Side chain swaps in a minibinder for a CopG family regulator

The target is a CopG family transcriptional regulator from Methylophilaceae, possibly a single domain of it: MATTSLKLPDSLKDRVSNLVSNTDKTAHAFMLEAIAEKAAREEQERAFMARAEASLQHYRETGISYAAEDVHAYVRAKLNGQPLPDLIPVKDKK

The starting design is a 77-residue minibinder: MTDDEILAMAHYLLIEWAEEPGEPGEDALAVLRLVLRVISPEQKREGLRAAREIVDKDQGDDPAVRAAYEELRRAAQ

Modelled complex:
């Protein structure tokens, strides 16, 4: 396990100290969690962009897509906690 | 990228999001924001019309649905 030191601006240090003062969490633990959360969000964003690129490539290779009305109904079923309806793929005529 | 490619990519991402286990929320909003950036103006108007009909009929109490509708409406402006 490596040690890294950070110097914080006084205002940020005070903000962190205030946020942890009524908890059983140290400022150190708070900052570790914040760094981990930022890193995880960056990793998730990069993974999402990679999936977007793969989906585009799949469409270019196959011509398979879905009708907007069907996709919207699919998403709405998820948001309402309902069973997802069947999706019927559409292939480009060319 | 063509409009058809943008739409297809956006629809694949929405389908993948809907199939993932878990709660709707920040992830749903992130997907919708990305889709709105790549969908053509015509596709945005169609999506807003459909979402308005859903909200008007029955869905005002579901926070995730209302948040998705408001994001679509803003993007259509």
């Amino acid at each position: 396990m490596a040690t890294t030191s950070l110097k914080l601006p006084d205002s940020l240090k005070d903000r962190v100290s205030n946020l942890v003062s009524n908890t059983d969490k140290t400022a150190h633990a708070f900052m570790l969690e914040a760094i981990a959360e930022k890193a995880a969000r960056e990793e998730q964003e990069r993974a999402f962009m990679a999936r977007a690129e793969a989906s585009l490539q799949h469409y270019r290779e196959t011509g398979i897509s879905y009708a907007a009305e069907d996709v919207h109904a699919y998403v709405r079923a998820k948001l309402n906690g309902q069973p997802l309806p069947d999706l019927i793929p559409v292939k480009d005529k060319k | 990228m063509t409009d058809d490619e943008i739409l297809a990519m956006a629809h694949y991402l929405l389908i993948e999001w809907a199939e993932e286990p878990g709660e709707p929320g920040e992830d749903a909003l992130a997907v919708l924001r990305l889709v709105l950036r790549v969908i053509s103006p015509e596709q945005k108007r169609e999506g807003l019309r459909a979402a308005r009909e859903i909200v008007d009929k029955d869905q005002g109490d579901d926070p995730a649905v209302r948040a998705a509708y408001e994001e679509l409406r803003r993007a259509a402006q």

The site spans two helical stretches of the target, one carrying Phe48, Arg51, Leu56 and Tyr59, the other Val71, Tyr74, Val75 and Arg76. Between them runs a loop containing Ile64 and Tyr66. The binder starts out making most of its contacts through its first helix.

All structures and outcomes here come from computation, not from experiment. Each mutant is built on and compared with the current lead, the best design so far.

Problem: Binder Asp27, in the second helix, has no lasting contact with the target. What does D27V do?

Solution: Predicted binding is improved, and this mutant becomes the current lead. Val27 rests against target Phe48, whose ring probably suits a nonpolar neighbor better than a charged one. Elsewhere, binder Leu34 leaves that ring and binder Lys57 reaches target Leu79.

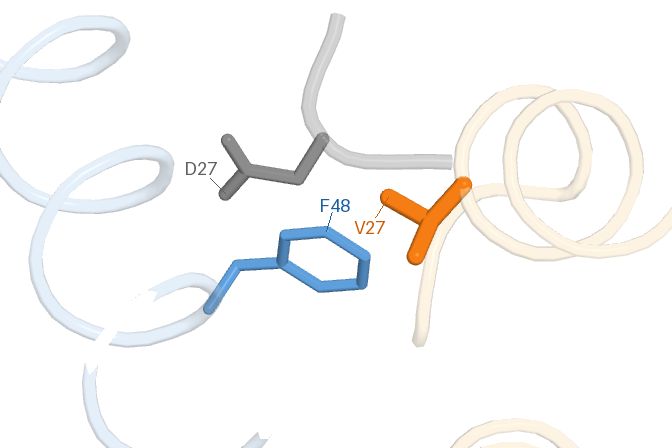
D27V beside target Phe48, with the old binder overlaid on the new pose, the old side chain gray, the new one orange and the target blue. In every panel, a dashed line is a polar contact in that particular model; some don't hold up in repeat predictions, and the text doesn't count them.

Problem: Binder Ile15, in the first helix, sits among target Tyr66, Val71, Tyr74 and Leu87. How does I15L fare?

Solution: Predicted affinity falls sharply, and the binder can no longer be placed reliably. Leucine matches isoleucine in size and greasiness, so this pocket seems to select for shape.

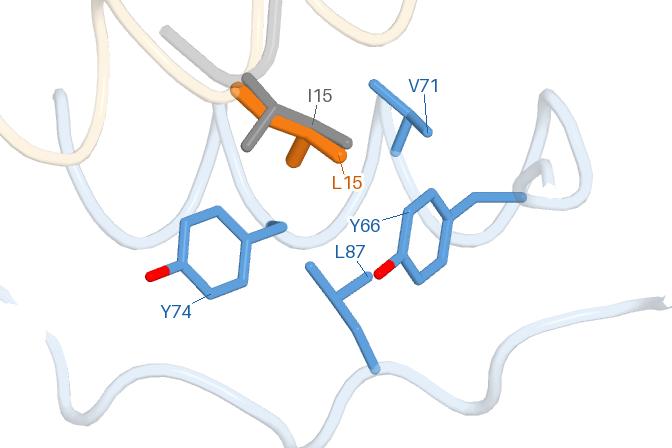
I15L among target Tyr66, Val71, Tyr74 and Leu87.

Problem: In the binder's first helix, His11 hydrogen bonds to the backbone of target Tyr66 and touches target Ala68 and Val71. Binder Glu16 forms a salt bridge with target Arg51. What happens with H11Y and E16Y together?

Solution: Predicted binding is greatly reduced, and the modelled complex is uncertain. Losing either polar interaction could be responsible, as could the added bulk.

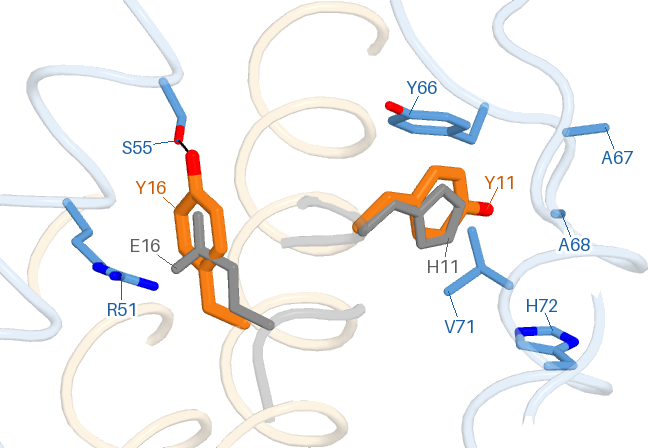
H11Y and E16Y with target residues including Arg51, Tyr66, Ala68 and Val71.

Problem: Binder Ala8, in the first helix, touches target Tyr59, while binder His11 bonds to the target's loop. What about A8F with H11L?

Solution: The pair is far inferior by the score and yields no trustworthy structure. Leucine cannot make histidine's side chain hydrogen bond, and phenylalanine may crowd the interface, but the two effects cannot be separated.

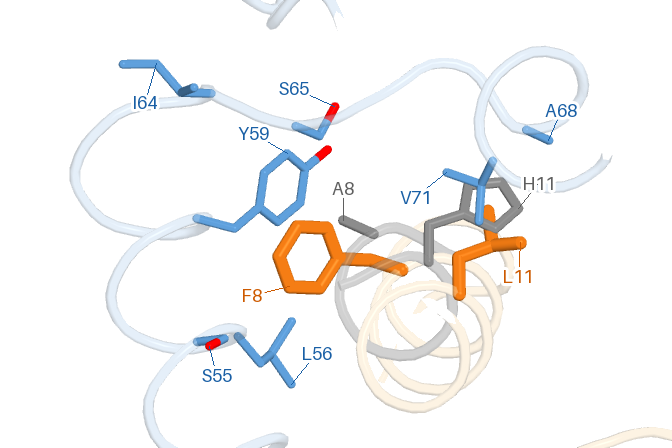
A8F and H11L near target Tyr59, Ser65, Ala68 and Val71.

Problem: Binder Glu53, in the third helix, lies against target Arg76. What is the effect of E53Q?

Solution: Predicted affinity decreases. Gln53 finds no stable partner and binder Lys57 loses target Leu79, though binder Ala30 now meets target Phe48. The swap keeps the size but removes the charge, suggesting that attraction to the arginine matters.

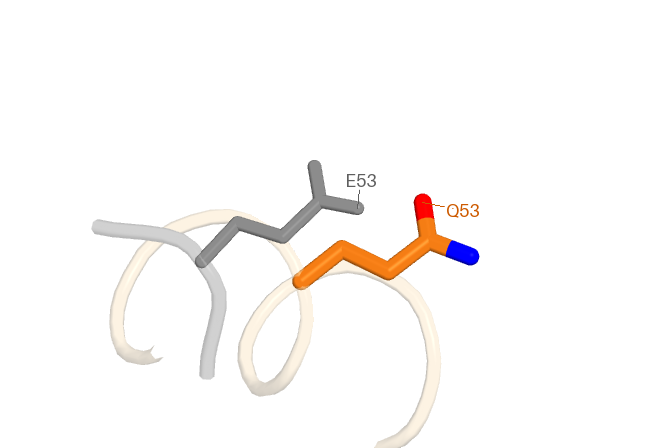
E53Q, with the old binder overlaid on the new pose and no target residue near enough to draw.

Problem: Binder Met9, in the first helix, contacts target Ala52 and Leu56. How does M9N compare?

Solution: It is expected to hurt badly, and the binder's position becomes unclear. A short, polar asparagine is probably poor cover for these two nonpolar residues.

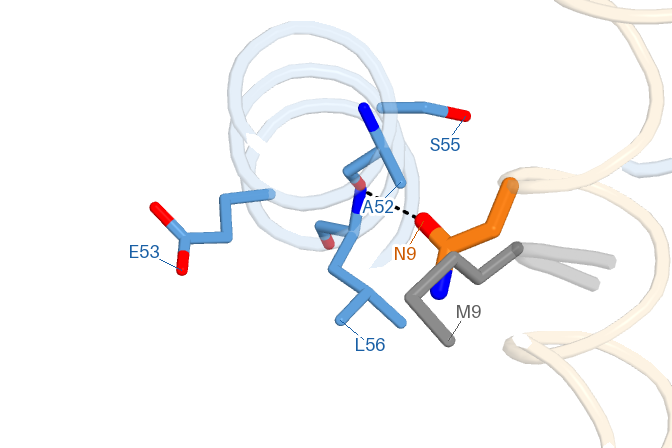
M9N near target Ala52, Ser55 and Leu56.

Problem: Binder Ile15 fills the pocket by target Tyr66 and Tyr74, and binder Glu20, in a loop, makes a backbone hydrogen bond to target Lys78. What follows from I15F plus E20D?

Solution: Predicted affinity falls steeply, leaving no dependable pose. An oversized ring in the pocket is a plausible cause, although the loop swap may contribute.

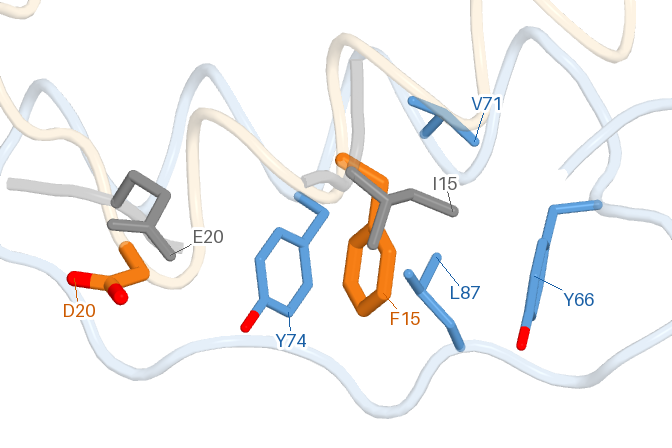
I15F and E20D with target Tyr66, Val71, Tyr74 and Leu87.

Problem: Binder Ala8 touches target Tyr59, and binder Val27 touches target Phe48. Where do A8K and V27A leave the design?

Solution: Predicted binding is reduced. Lys8 keeps its predecessor's contact and adds target Ser65, but Ala27 makes no consistent contact. Binder Glu20 gains a salt bridge to target Arg51, while binder Glu5 stops packing against target Arg60. The lost packing may outweigh the gains, though neither swap is tested alone.

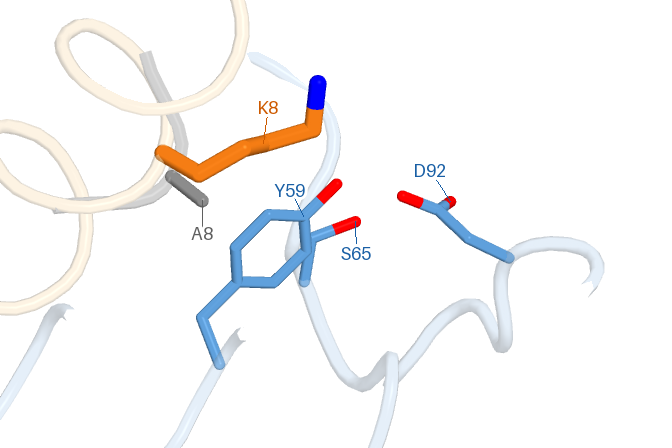
A8K with target Tyr59, Ser65 and Asp92.

Problem: Binder Glu5, in the first helix, lies along target Leu56 and Tyr59 and forms a salt bridge with target Arg60. Binder Glu53 meets target Arg76. What do E5D and E53M do?

Solution: Predicted affinity decreases greatly, and no clear binding mode emerges. Shortening one acid and removing the other could weaken the pairing with both arginines.

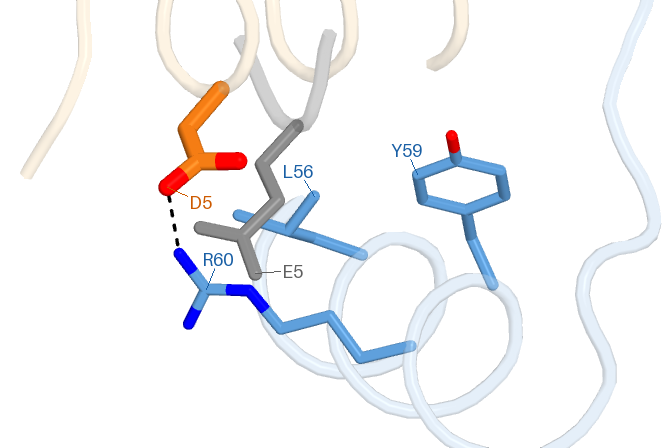
E5D beside target Leu56, Tyr59 and Arg60.

Problem: What if E53R reverses the charge of binder Glu53, next to target Arg76?

Solution: This mutant is inferior by the score, and its placement is doubtful. Repulsion between arginines is a reasonable explanation, consistent with the apparent preference for an acid here.

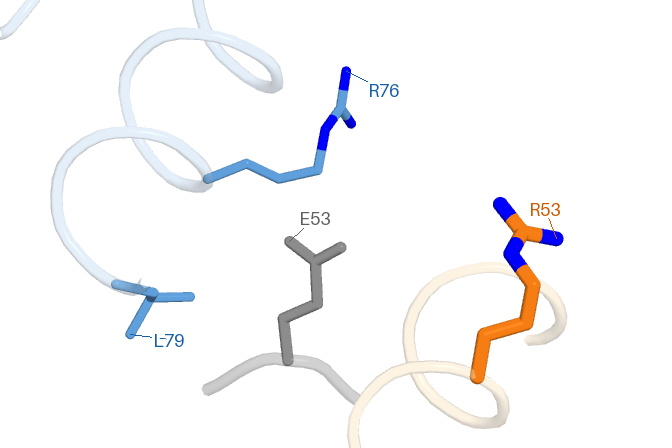
E53R overlaid on the earlier pose, near target Arg76 and Leu79.

Problem: Binder Ile15 is surrounded by target Tyr66, Val71, Tyr74 and Leu87. How does the design respond to I15E?

Solution: Predicted binding is strongly reduced, with no reliable complex to inspect. Burying a charge among these hydrophobic side chains is likely to be costly.

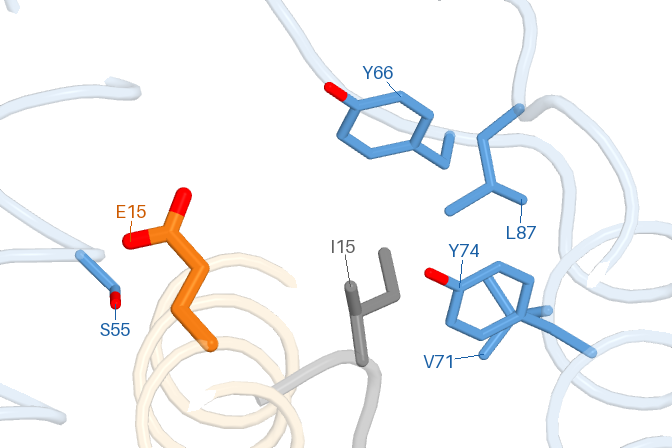
I15E overlaid on the earlier pose, with target Tyr66, Val71, Tyr74 and Leu87.

Problem: Binder Met1, at the start of the chain, touches target Leu56, and binder Val27 touches target Phe48. What comes of M1I with V27L?

Solution: Predicted affinity falls. Both new side chains keep the same partners, so the contacts do not explain the decline.

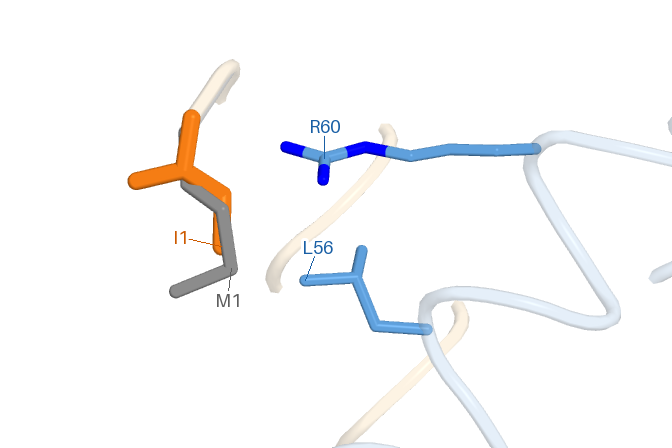
M1I near target Leu56 and Arg60.

Problem: Binder Leu13, in the first helix, nestles against target Phe48, Arg51 and Ala52, and binder Glu16 pairs with that same arginine. How do L13Y and E16L perform?

Solution: Together they are expected to hurt considerably, and the pose is unresolved. Tyrosine may be too large for its niche, while leucine gives up the salt bridge, perhaps without compensation.

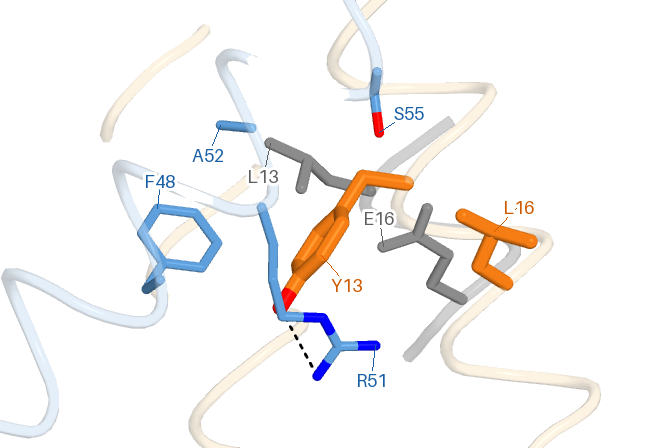
L13Y and E16L with target Phe48, Arg51, Ala52 and Ser55.

Problem: Binder Glu16 has its salt bridge to target Arg51, and binder Glu26, in the second helix, only grazes target Arg41. What results from E16W and E26Q?

Solution: Predicted affinity rises, and both swaps join D27V in the current lead. Trp16 lies against target Arg51, while Gln26 has no persistent contact. A broad ring against the arginine may more than repay the lost salt bridge, though the credit belongs to the pair.

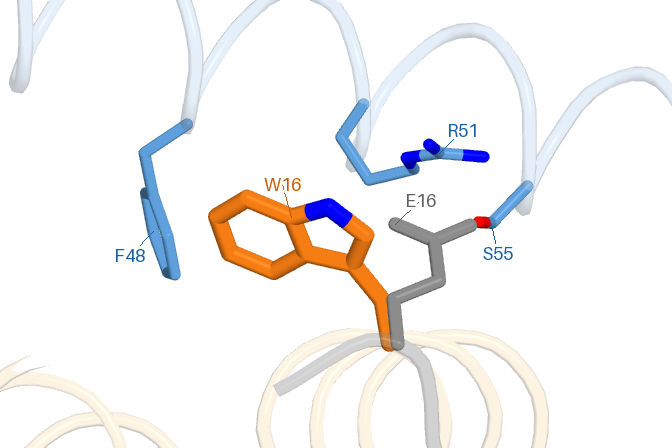
E16W beside target Phe48, Arg51 and Ser55.

Problem: Binder Ala50, in the third helix, just brushes target Arg76. What does A50L change?

Solution: Predicted affinity increases greatly, making this the current lead. Leu50 reaches target His72, Val75 and Arg76, probably filling space that alanine leaves empty. That arginine loses a salt bridge with binder Glu46, but is also no longer close to the like charge of binder Arg49.

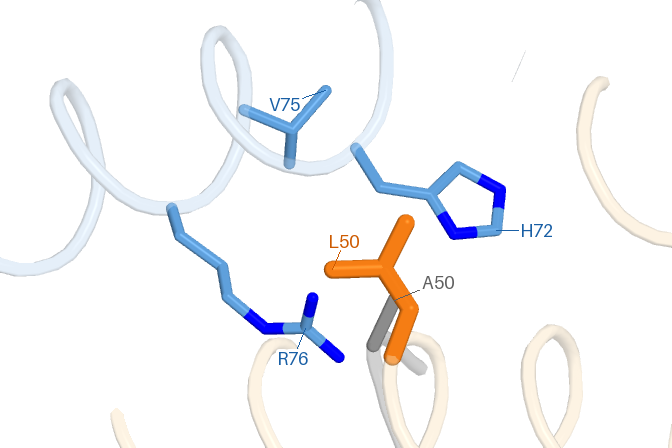
A50L with target His72, Val75 and Arg76.

Problem: Binder Lys57, also in the third helix, leans on target Leu79. How does K57T turn out?

Solution: Predicted binding is essentially unchanged, and the current lead keeps its lysine. Thr57 touches the same leucine, so this contact appears to need neither length nor charge.

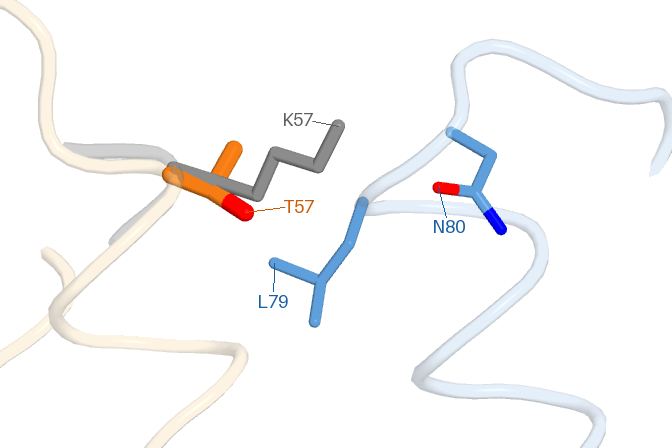
K57T near target Leu79 and Asn80.

Problem: Binder Ala18, late in the first helix, sits against target Tyr74 and Lys78. What happens with A18Y?

Solution: The mutant is far inferior by the score. Tyr18 contacts target Val75, Lys78 and Leu79 and makes a backbone hydrogen bond to the lysine. However, binder Trp17 and Glu20 lose their own backbone bonds to it, and binder Glu19 stops packing against target Tyr74. Although binder Tyr12 gains target Ser65, the new ring seems to disrupt a close fit at the helix end.

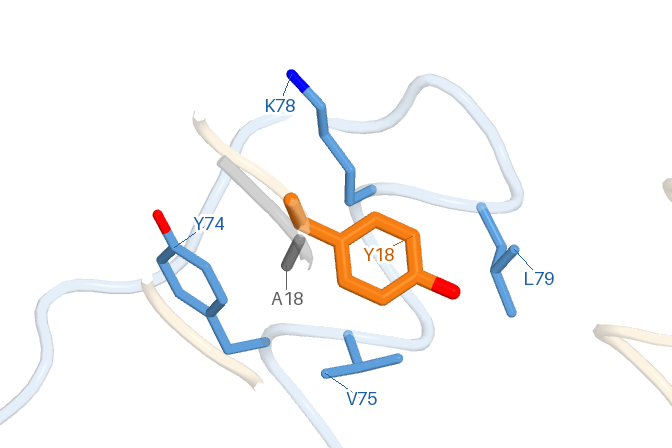
A18Y among target Tyr74, Val75, Lys78 and Leu79.

Problem: Binder Tyr12, midway along the first helix, touches target Ser55, His58, Ile64 and Tyr66 and hydrogen bonds to that isoleucine's backbone. Binder Ile15 occupies the neighboring pocket. What do Y12P and I15V bring?

Solution: Predicted binding is much reduced, and the binder shifts. Pro12 touches target Arg51 and Ser55, while Val15 scarcely reaches target Tyr74. Binder Asp4 and Leu7 pick up contacts, but binder Met1 and Glu5 lose packing and His11 loses its bond to the target's loop. Proline may distort the helix, and both swaps remove bulk from the interface.

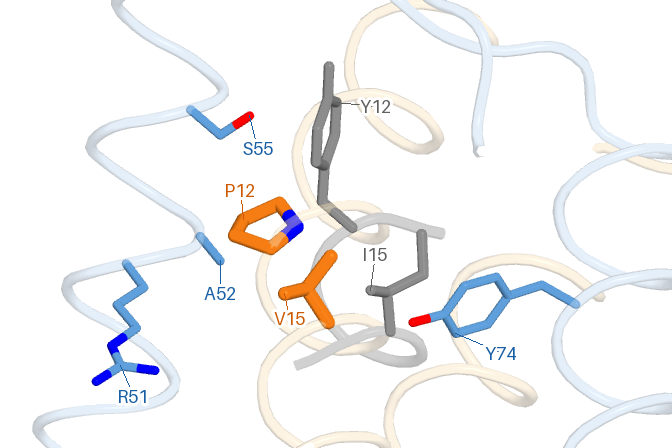
Y12P and I15V near target Arg51, Ser55 and Tyr74, with the old binder overlaid on the new pose.

Problem: Binder Ala18 rests on target Tyr74 and Lys78, and binder Arg49, in the third helix, skims target Arg76. How does A18D with R49Q fare?

Solution: Predicted affinity falls a long way, and the arrangement is too uncertain to read. Aspartate may be hard to accommodate in this snug spot despite the nearby lysine, but its effect is not isolated.

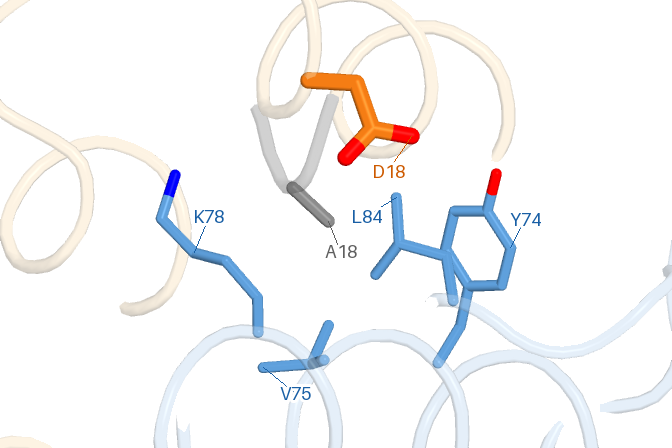
A18D overlaid on the earlier pose, with target Tyr74, Val75, Lys78 and Leu84.

The best design overall carries E16W, E26Q, D27V and A50L. Its predicted binding is greatly improved over the start, and its interface is modelled with confidence. Its sequence is: MTDDEILAMAHYLLIWWAEEPGEPGQVALAVLRLVLRVISPEQKREGLRLAREIVDKDQGDDPAVRAAYEELRRAAQ

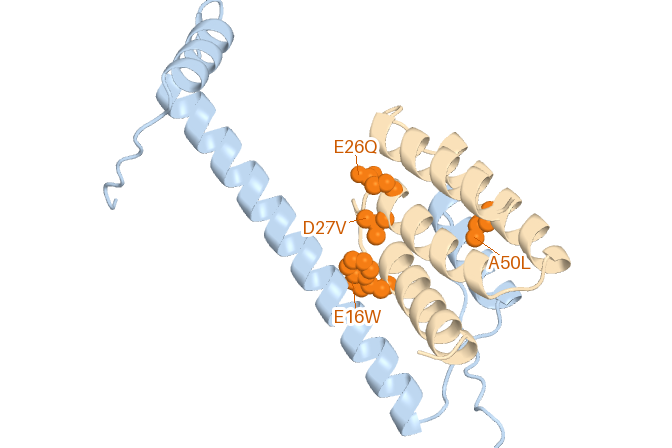
The final complex, with the target pale blue, the binder pale orange and side chains that differ from the start as orange spheres.

For this target, the predictions favor a closely fitted first helix. On the binder, that means isoleucine at 15 for the hydrophobic pocket, nonpolar side chains at 9 and 13, and a small alanine at 18. Binder His11 and Tyr12 hydrogen bond to the target's loop backbone and binder Glu5 pairs with target Arg60, although these positions, like 13, are changed only alongside others.

Around that helix, the predictions favor leucine at binder position 50 against target His72, Val75 and Arg76, valine at 27 against target Phe48, and glutamate at 53 beside target Arg76. Tryptophan at 16 is favored in company with glutamine at 26, and 57 accepts lysine or threonine. The changes to avoid are a new shape or a charge at 15, a short polar residue at 9, a large ring at 18, loss of the acid at 53 and, probably, proline within the first helix.